The target is the DUF2958 domain-containing protein of Halarsenatibacter silvermanii.

Target sequence: MQLLTGEMRERLPTPEEIREEDDPKALAKFFHPTSGWSWYATAFDPEREIFLGLVDGQFLEYGTFSLAELEKASGALGLGVERDRFFDPLPISKLREKLERGEHV

Starting nanobody, numbered sequentially along the chain: QVQLVESGGGSVQAGGSLRLSCVASGDFSSIHEMGWFRQAPGKEREGVAALVILSSYGYYADSVKGRFTVSLDNAKNTVYLQMNSLKPEDTALYYCAAELPDSISDSDRDDYDYWGQGTQVTVSA

Co-folded model of the target and the binder:
């Protein structure tokens, strides 16, 4: 499926645009249906094609992840990373609390 | 080609339950994902739940998490939406939709290839 849509490009700020925000919003979610990994984007650098956000994998880590890494990911049944079409934006602090409690987002 | 037919809509009191069905005919094996959407009068269509068919991985809008469950019956080529603890704000026309692999769209939220005609759900206080 297409991970980075035109609407998403318009909606995501650059990392520079949110540099001064203490608690930026997660605005998009990606997930890998067979591994259980999830990626939550707060920003996107269109020149490098790199997201900034929270990665829920073996550990819960804030950092960068590239569009290319998401598009190359593949797992069981040949399933790749999906875009969560229903993700509602929320502040990173709230998102981290939910994930640490094991709540579905 | 895929055709989708919803059923199971109706009227129920708040706190009640309904199960919607979406029967897919045609090339079911080509479907990557099936989703449920709803539209109340005067509102935009919104996503409710979806199922990645091969993995049976379901994901949900915040407003229905914990109350609604999506599931698959492969033998009947049917996806279900189990709706529990229904509220008056769940009143809407519910649509089933299907995505094929490699779909391309500029839209984030309703970029599905095939759509049903909808089934009405009405929840009274």
């Amino acid at each position: 499926m297409q991970l980075l849509t035109g609407e998403m490009r318009e909606r995501l700020p650059t990392p520079e645009e949110i540099r001064e925000e203490d608690d930026p919003k997660a605005l998009a979610k990606f997930f890998h249906p067979t591994s259980g990994w999830s990626w939550y984007a707060t920003a996107f650098d269109p020149e490098r094609e790199i997201f900034l956000g929270l990665v829920d994998g073996q550990f819960l880590e804030y950092g960068t992840f590239s569009l290319a890494e998401l598009e190359k990911a593949s797992g069981a049944l040949g399933l790749g990373v999906e875009r969560d079409r229903f993700f509602d934006p929320l502040p990173i602090s709230k998102l981290r609390e939910k994930l640490e409690r094991g709540e579905h987002v | 080609q895929v055709q989708l037919v919803e059923s199971g809509g109706g009227s129920v009191q708040a706190g009640g339950s309904l199960r919607l069905s979406c029967v897919a005919s045609g090339d079911f094996s080509s479907i990557h994902e099936m989703g449920w959407f709803r539209q109340a009068p005067g509102k935009e269509r919104e996503g409710v739940a979806a199922l990645v068919i091969l993995s049976s991985y379901g994901y949900y809008a915040d407003s229905v998490k914990g109350r609604f469950t999506v599931s698959l019956d492969n033998a009947k080529n049917t996806v279900y939406l189990q709706m529990n603890s229904l509220k008056p704000e769940d009143t809407a026309l519910y649509y089933c939709a299907a995505e094929l692999p490699d779909s391309i769209s500029d839209s984030d939220r309703d970029d599905y290839d095939y759509w049903g005609q909808g089934t009405q759900v009405t929840v009274s206080a």

Every structure and binding outcome here is computed by a prediction model, not measured.

## Design 1

Would V52Y+Y59W+D106E outcompete the starting nanobody, our first template? Binder V52 touches target F31, L79 and E82. Y59 touches target F31, D84 and F86 and hydrogen-bonds to R85, while D106 bonds backbone to backbone with target E7.

Prediction: No, it would lose badly. No reliable pose emerges. Enlarging both CDR2 residues may crowd the surface around target F31.

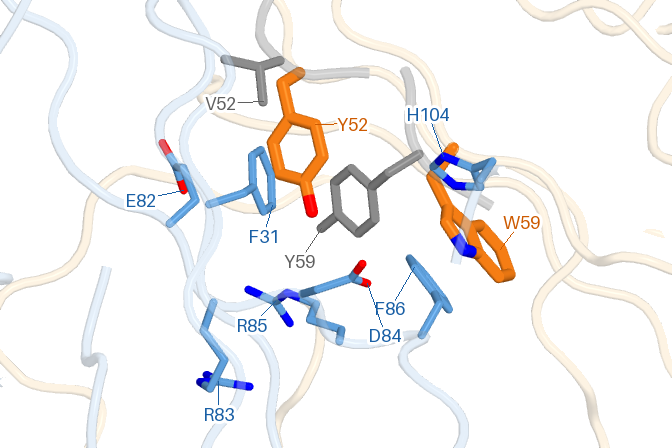
Y59W and V52Y near target F31, E82 and F86, with old side chains gray, new ones orange and target residues blue. The close-ups each come from a single predicted structure, whose polar contacts are dashed; the discussion ignores those that don't recur across predictions.

## Design 2

Would L54R+S105P+D106E bind better or worse? Binder L54 rests on target L79, and the backbones of S105 and D106 bond to target Q2 and E7.

Prediction: Better, and this becomes the template. R54 keeps the L79 contact and hydrogen-bonds to the target's L77 backbone. P105 and E106 only graze Q2, while binder D110 gains a salt bridge to R83. Arginine's greasy stem and polar tip may suit this spot, though no swap is tested alone.

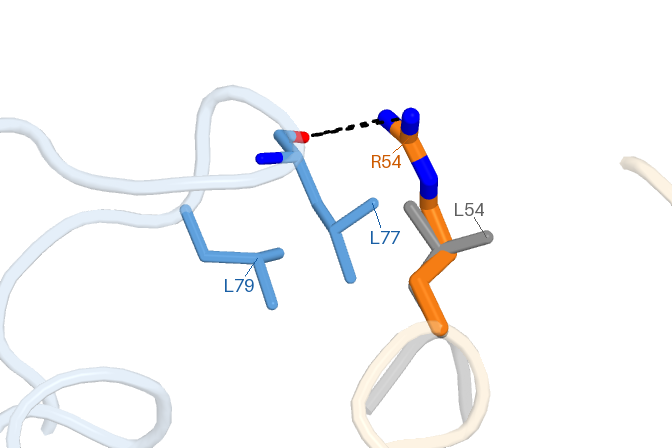
L54R beside target L77 and L79.

## Design 3

Should we worry about S55T+R109P+Y112A? Binder S55 touches target P33, Y112 lies against target R85, and R109 now has no steady partner.

Prediction: Yes, binding worsens sharply. The complex is too uncertain to interpret, but proline could distort CDR3 just as alanine removes a contacting ring.

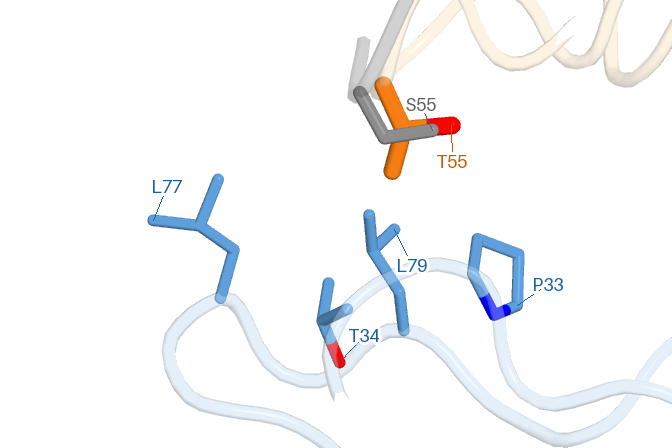
S55T near target P33 and T34.

## Design 4

Is Y57F+E106V+D111N worth trying? Binder Y57 covers target F31 and P33, E106 grazes target Q2, and D111 has no lasting contact.

Prediction: Probably not; binding falls. F57 keeps both partners, V106 has none, and N111's backbone bonds to target R85. The D110 salt bridge disappears, but the contacts give no clear cause.

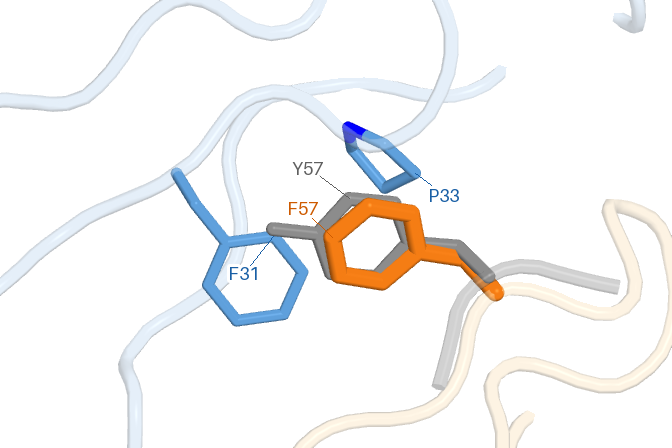
Y57F against target F31 and P33.

## Design 5

Does V52A+R54T+Y57F sacrifice binding strength? Binder V52 touches target F31, R54 engages L77 and L79, and Y57 covers F31 and P33.

Prediction: Yes, a great deal. F57 holds its contacts, but A52 loses F31 and T54 loses the L77 bond. The shorter side chains probably fill this surface less well.

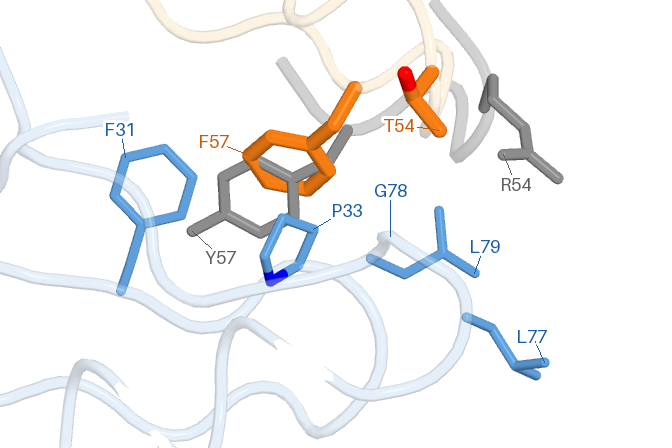
Y57F and R54T near target F31, P33 and L79.

## Design 6

Does R54A+Y57F+Y112A damage binding? These binder positions meet target L77 and L79, F31 and P33, and R85, respectively.

Prediction: It does; binding suffers. A54 still touches L79 but lacks the L77 bond, and A112 cannot reach R85. Either loss could matter, as could Y57's missing hydroxyl.

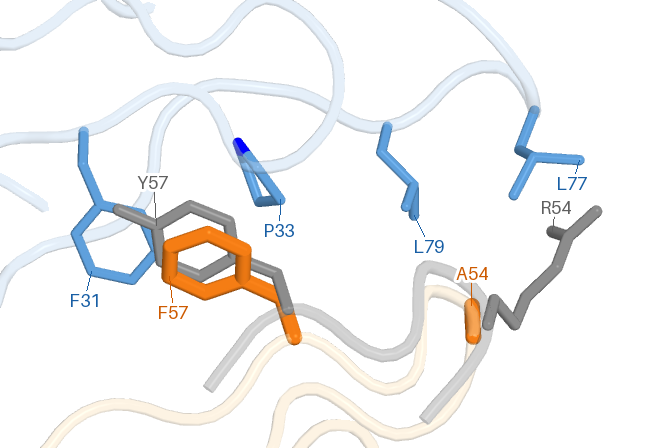
Y57F and R54A near target F31, P33 and L77.

## Design 7

Would Y59R+R109Y+D110G outcompete the template? Binder Y59 spans target F31, D84 and F86, R109 has no steady partner, and D110 pairs with target R83.

Prediction: No, it would plausibly lose. R59 forms a salt bridge with D84, but gives up F86 and sits near positively charged R85. Y109 barely reaches the target, and G110 drops the R83 pairing. The new charge pair may not repay the lost aromatic packing.

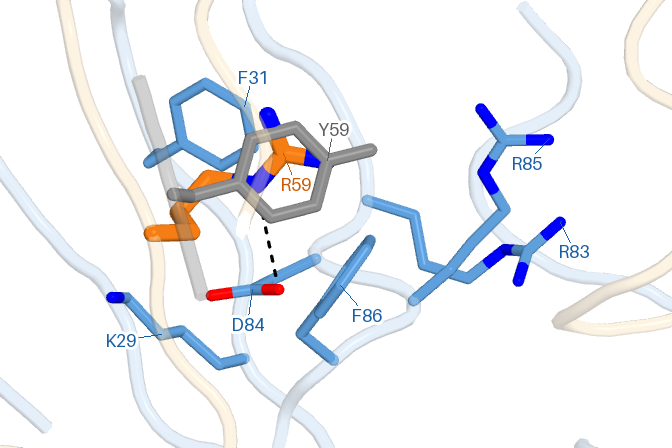
Y59R among target F31, D84, R85 and F86.

## Design 8

Would S55L+E106D+D111Y bind better or worse? Binder S55 touches target P33, E106 brushes target Q2, and D111 holds nothing steadily.

Prediction: Worse. L55 reaches target P33, T34 and L79, while D106 and Y111 make only glancing contact. Binder V52 slips off F31 and H32 stops packing on E82, so the added bulk may shift neighboring residues.

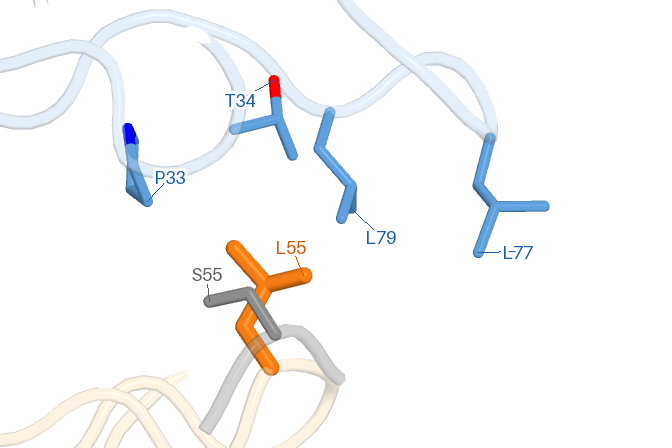
L55 from the S55L swap, near target P33, T34 and L79.

## Design 9

Might R54V+Y57I+P105L wreck binding? Binder R54 engages target L77 and L79, Y57 covers F31 and P33, and P105 grazes Q2.

Prediction: Yes, binding drops steeply. The model finds no dependable pose. Branched hydrophobic side chains may be poor substitutes for arginine's reach and tyrosine's flat face.

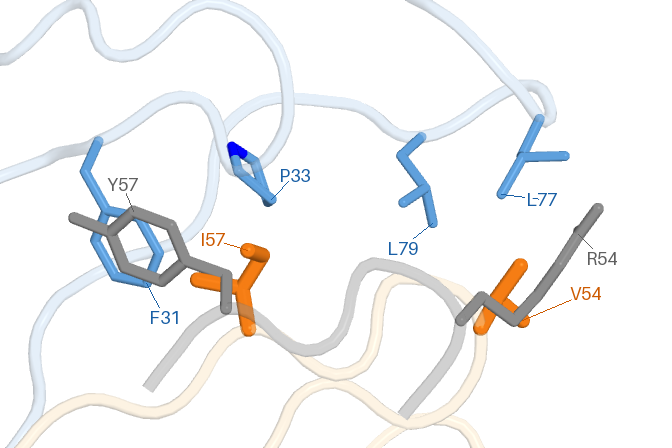
R54V and Y57I near target L79, F31 and P33.

## Design 10

Is V52I+S55A+P105Y worth making? Binder V52 meets target F31, S55 meets P33, and P105 brushes Q2.

Prediction: Not for binding; little change is expected, and the template stays. I52 touches F31 and E82, A55 keeps P33, and Y105's backbone bonds to Q2. The modest CDR2 swaps seem tolerated. The D110 salt bridge vanishes, which suggests it is dispensable.

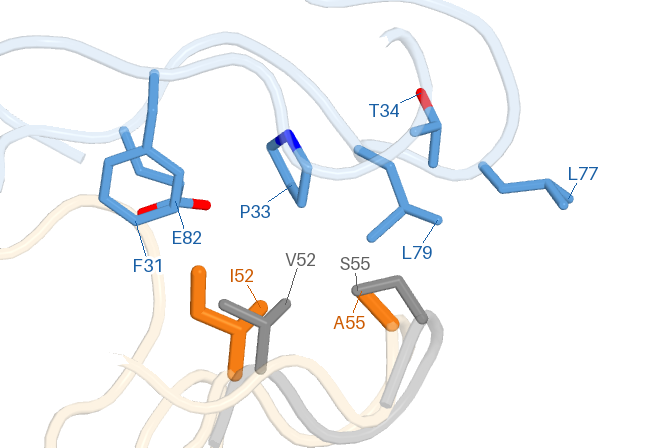
V52I and S55A near target F31, P33 and E82.

## Design 11

Does E33R+A50I+R54L cost binding strength? Binder E33 forms a salt bridge with target R85 despite lying near acidic E82. A50 touches target F86, and R54 engages L77 and L79.

Prediction: Yes, heavily. No trustworthy pose results. Reversing the charge at 33 could repel R85, and isoleucine may be too large beside F86.

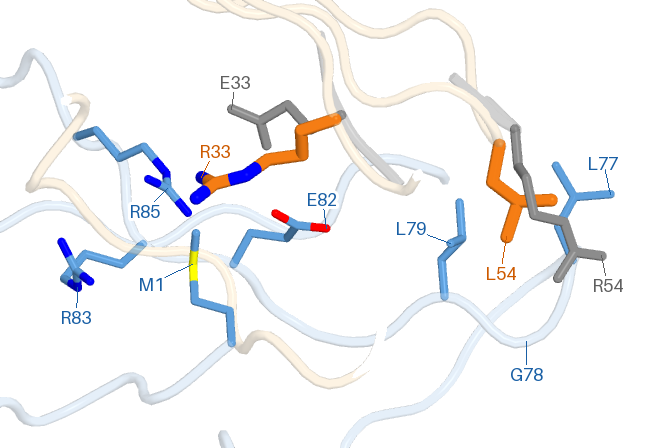
E33R and R54L laid onto the earlier pose, near target E82, R85 and L79.

## Design 12

Does R54H+Y57E+Y112S harm binding? Binder R54 contacts target L77 and L79, Y57 covers F31 and P33, and Y112 leans on R85.

Prediction: It does, severely. The binder cannot be placed reliably. A charged glutamate against nonpolar F31 and P33 is one likely problem.

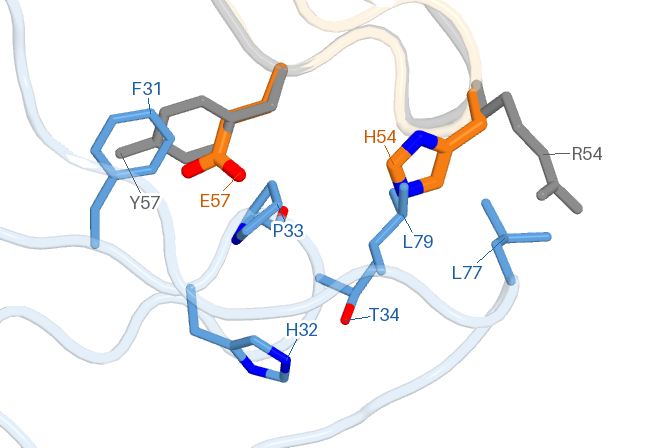
Y57E and R54H laid onto the earlier pose, near target F31, P33 and L79.

## Design 13

Would E33Q+Y57W+Y59V beat the template? Binder E33 pairs with target R85, while Y57 and Y59 share target F31 and reach P33 and F86, respectively.

Prediction: No, it would fall far behind. There is no dependable pose to inspect. Neutralizing the acid while resizing both tyrosines may disrupt charge and shape together.

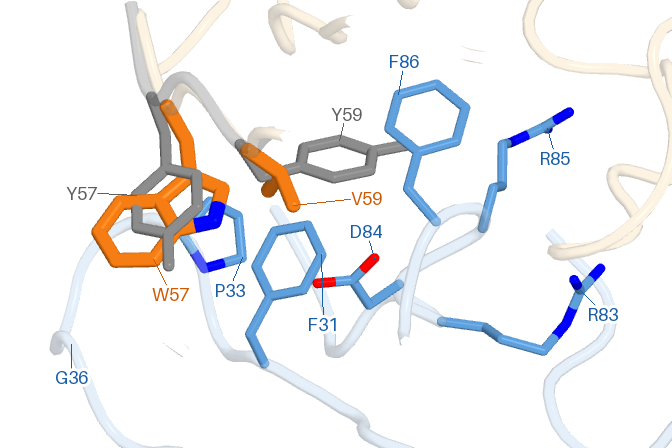
Y59V and Y57W laid onto the earlier pose, near target F31, P33 and F86.

## Design 14

Would V52Y+R109I+Y112R bind better or worse? Binder V52 touches target F31, R109 lacks a steady partner, and Y112 rests on target R85.

Prediction: Much worse. As in design 1, which also carries Y52, the pose is unresolved, hinting at limited room there. R112 could also repel R85.

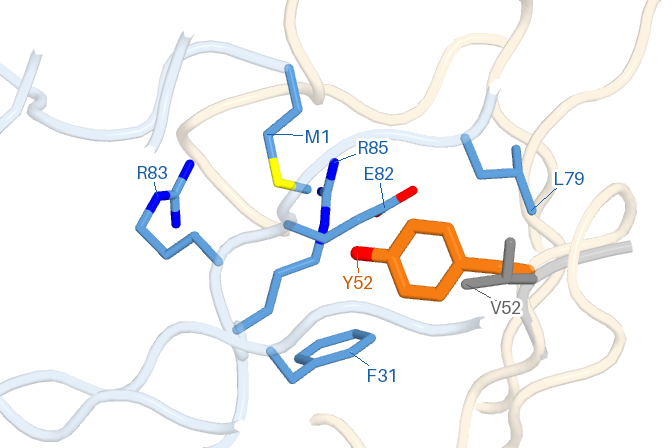
V52Y laid onto the earlier pose, near target F31, L79 and E82.

## Design 15

Is R54L+P105S+D110Y cause for concern? Binder R54 engages target L77 and L79, P105 grazes Q2, and D110 pairs with R83.

Prediction: Yes, binding weakens. The first two swaps restore starting residues: L54 touches only L79, and S105 regains its Q2 bond. Y110 finds no steady partner. Losing the polar links to L77 and R83 may contribute.

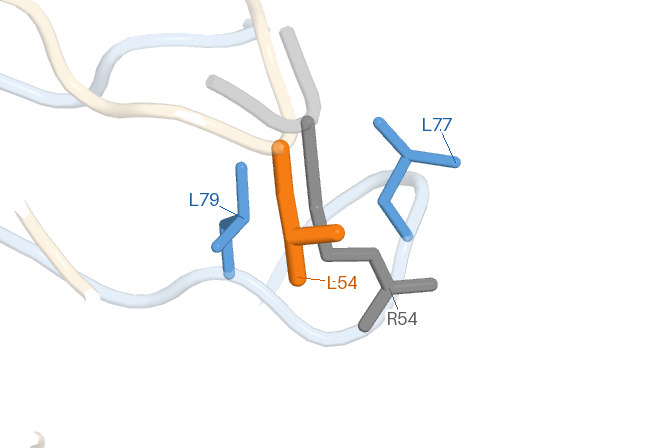
R54L beside target L77 and L79.

## Design 16

Is E33Y+Y57H+D110S worthwhile? Binder E33 and D110 pair with target R85 and R83, and Y57 covers F31 and P33.

Prediction: Probably not; a large fall is expected. The pose is uncertain, but removing both acids could leave the target's arginines poorly matched, and histidine offers a smaller, more polar ring.

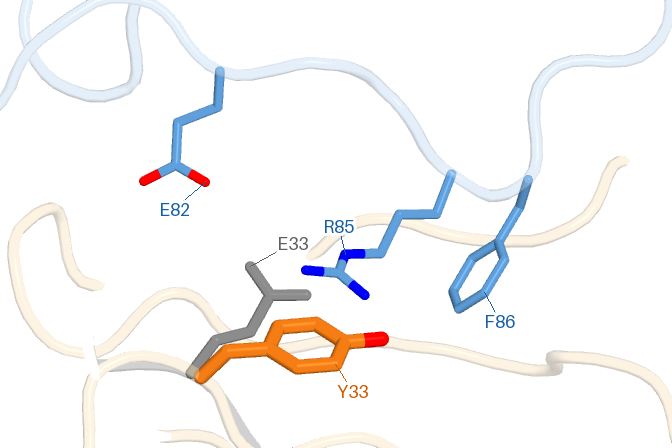
E33Y laid onto the earlier pose, near target E82, R85 and F86.

## Design 17

Does I104E+S107H+Y112N give up binding strength? Binder I104 and S107 make no steady contact, and Y112 lies against target R85.

Prediction: No, strength improves, and this becomes the template. E104 brushes target Q2, H107 packs against E7, and N112 hydrogen-bonds to R85. Binder Y59 also regains its R85 bond, although E99 loses its salt bridge there. The added polar contacts may explain the gain, but credit belongs to the set.

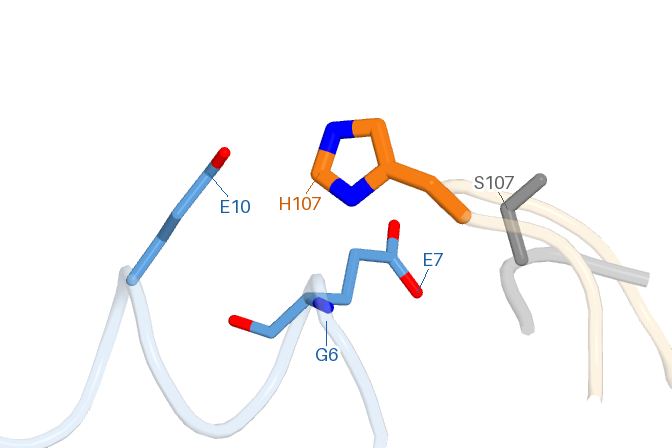
S107H near target G6, E7 and E10.

## Design 18

Does S55H+Y59K+H107Q impair binding? Binder S55 touches target P33, H107 touches E7, and Y59 spans F31, D84, R85 and F86.

Prediction: It does, greatly. No convincing pose forms. Lysine removes a well-connected ring and brings positive charge near R85, while histidine may crowd position 55.

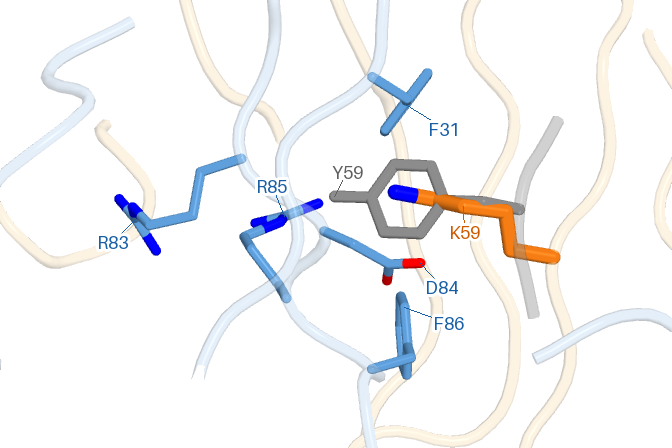
Y59K among target F31, D84, R85 and F86.

## The resulting nanobody

Design 17 is the best overall and is predicted to bind far better than the start. It carries L54R+I104E+S105P+D106E+S107H+Y112N.

Final sequence: QVQLVESGGGSVQAGGSLRLSCVASGDFSSIHEMGWFRQAPGKEREGVAALVIRSSYGYYADSVKGRFTVSLDNAKNTVYLQMNSLKPEDTALYYCAAELPDSEPEHDRDDNDYWGQGTQVTVSA

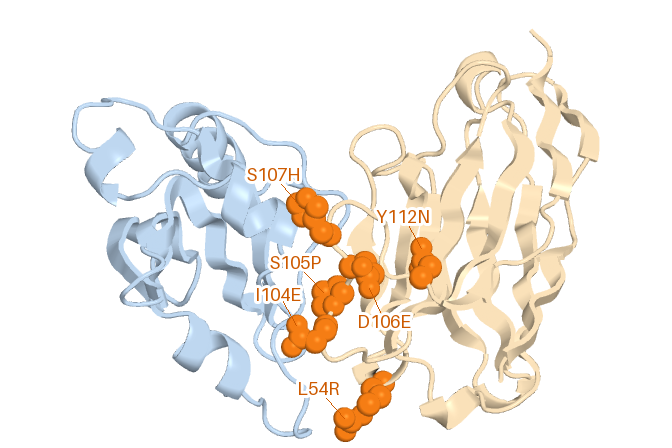
The final complex, with the target pale blue, the binder pale orange and changed side chains as orange spheres.

## What the target wants

The predictions favor tyrosines at binder 57 and 59, covering target F31, P33 and F86, with F37 and A50 also against F86. They favor valine or isoleucine at 52 and a small residue at 55. Arginine is preferred at 54 beside target L79, although its L77 bond is absent from the final model.

Target R85 is best met by an acid at binder 33 and hydrogen-bonding side chains at 59 and 112. Binder H32 bonds to target E82, while P105 and H107 cover target Q2, T5 and E7.

The predictions argue against bulk at 52 or 55, replacing either CDR2 tyrosine, removing the acid at 33, and placing positive charge near target R85. Because swaps always come in groups, each preference remains an inference.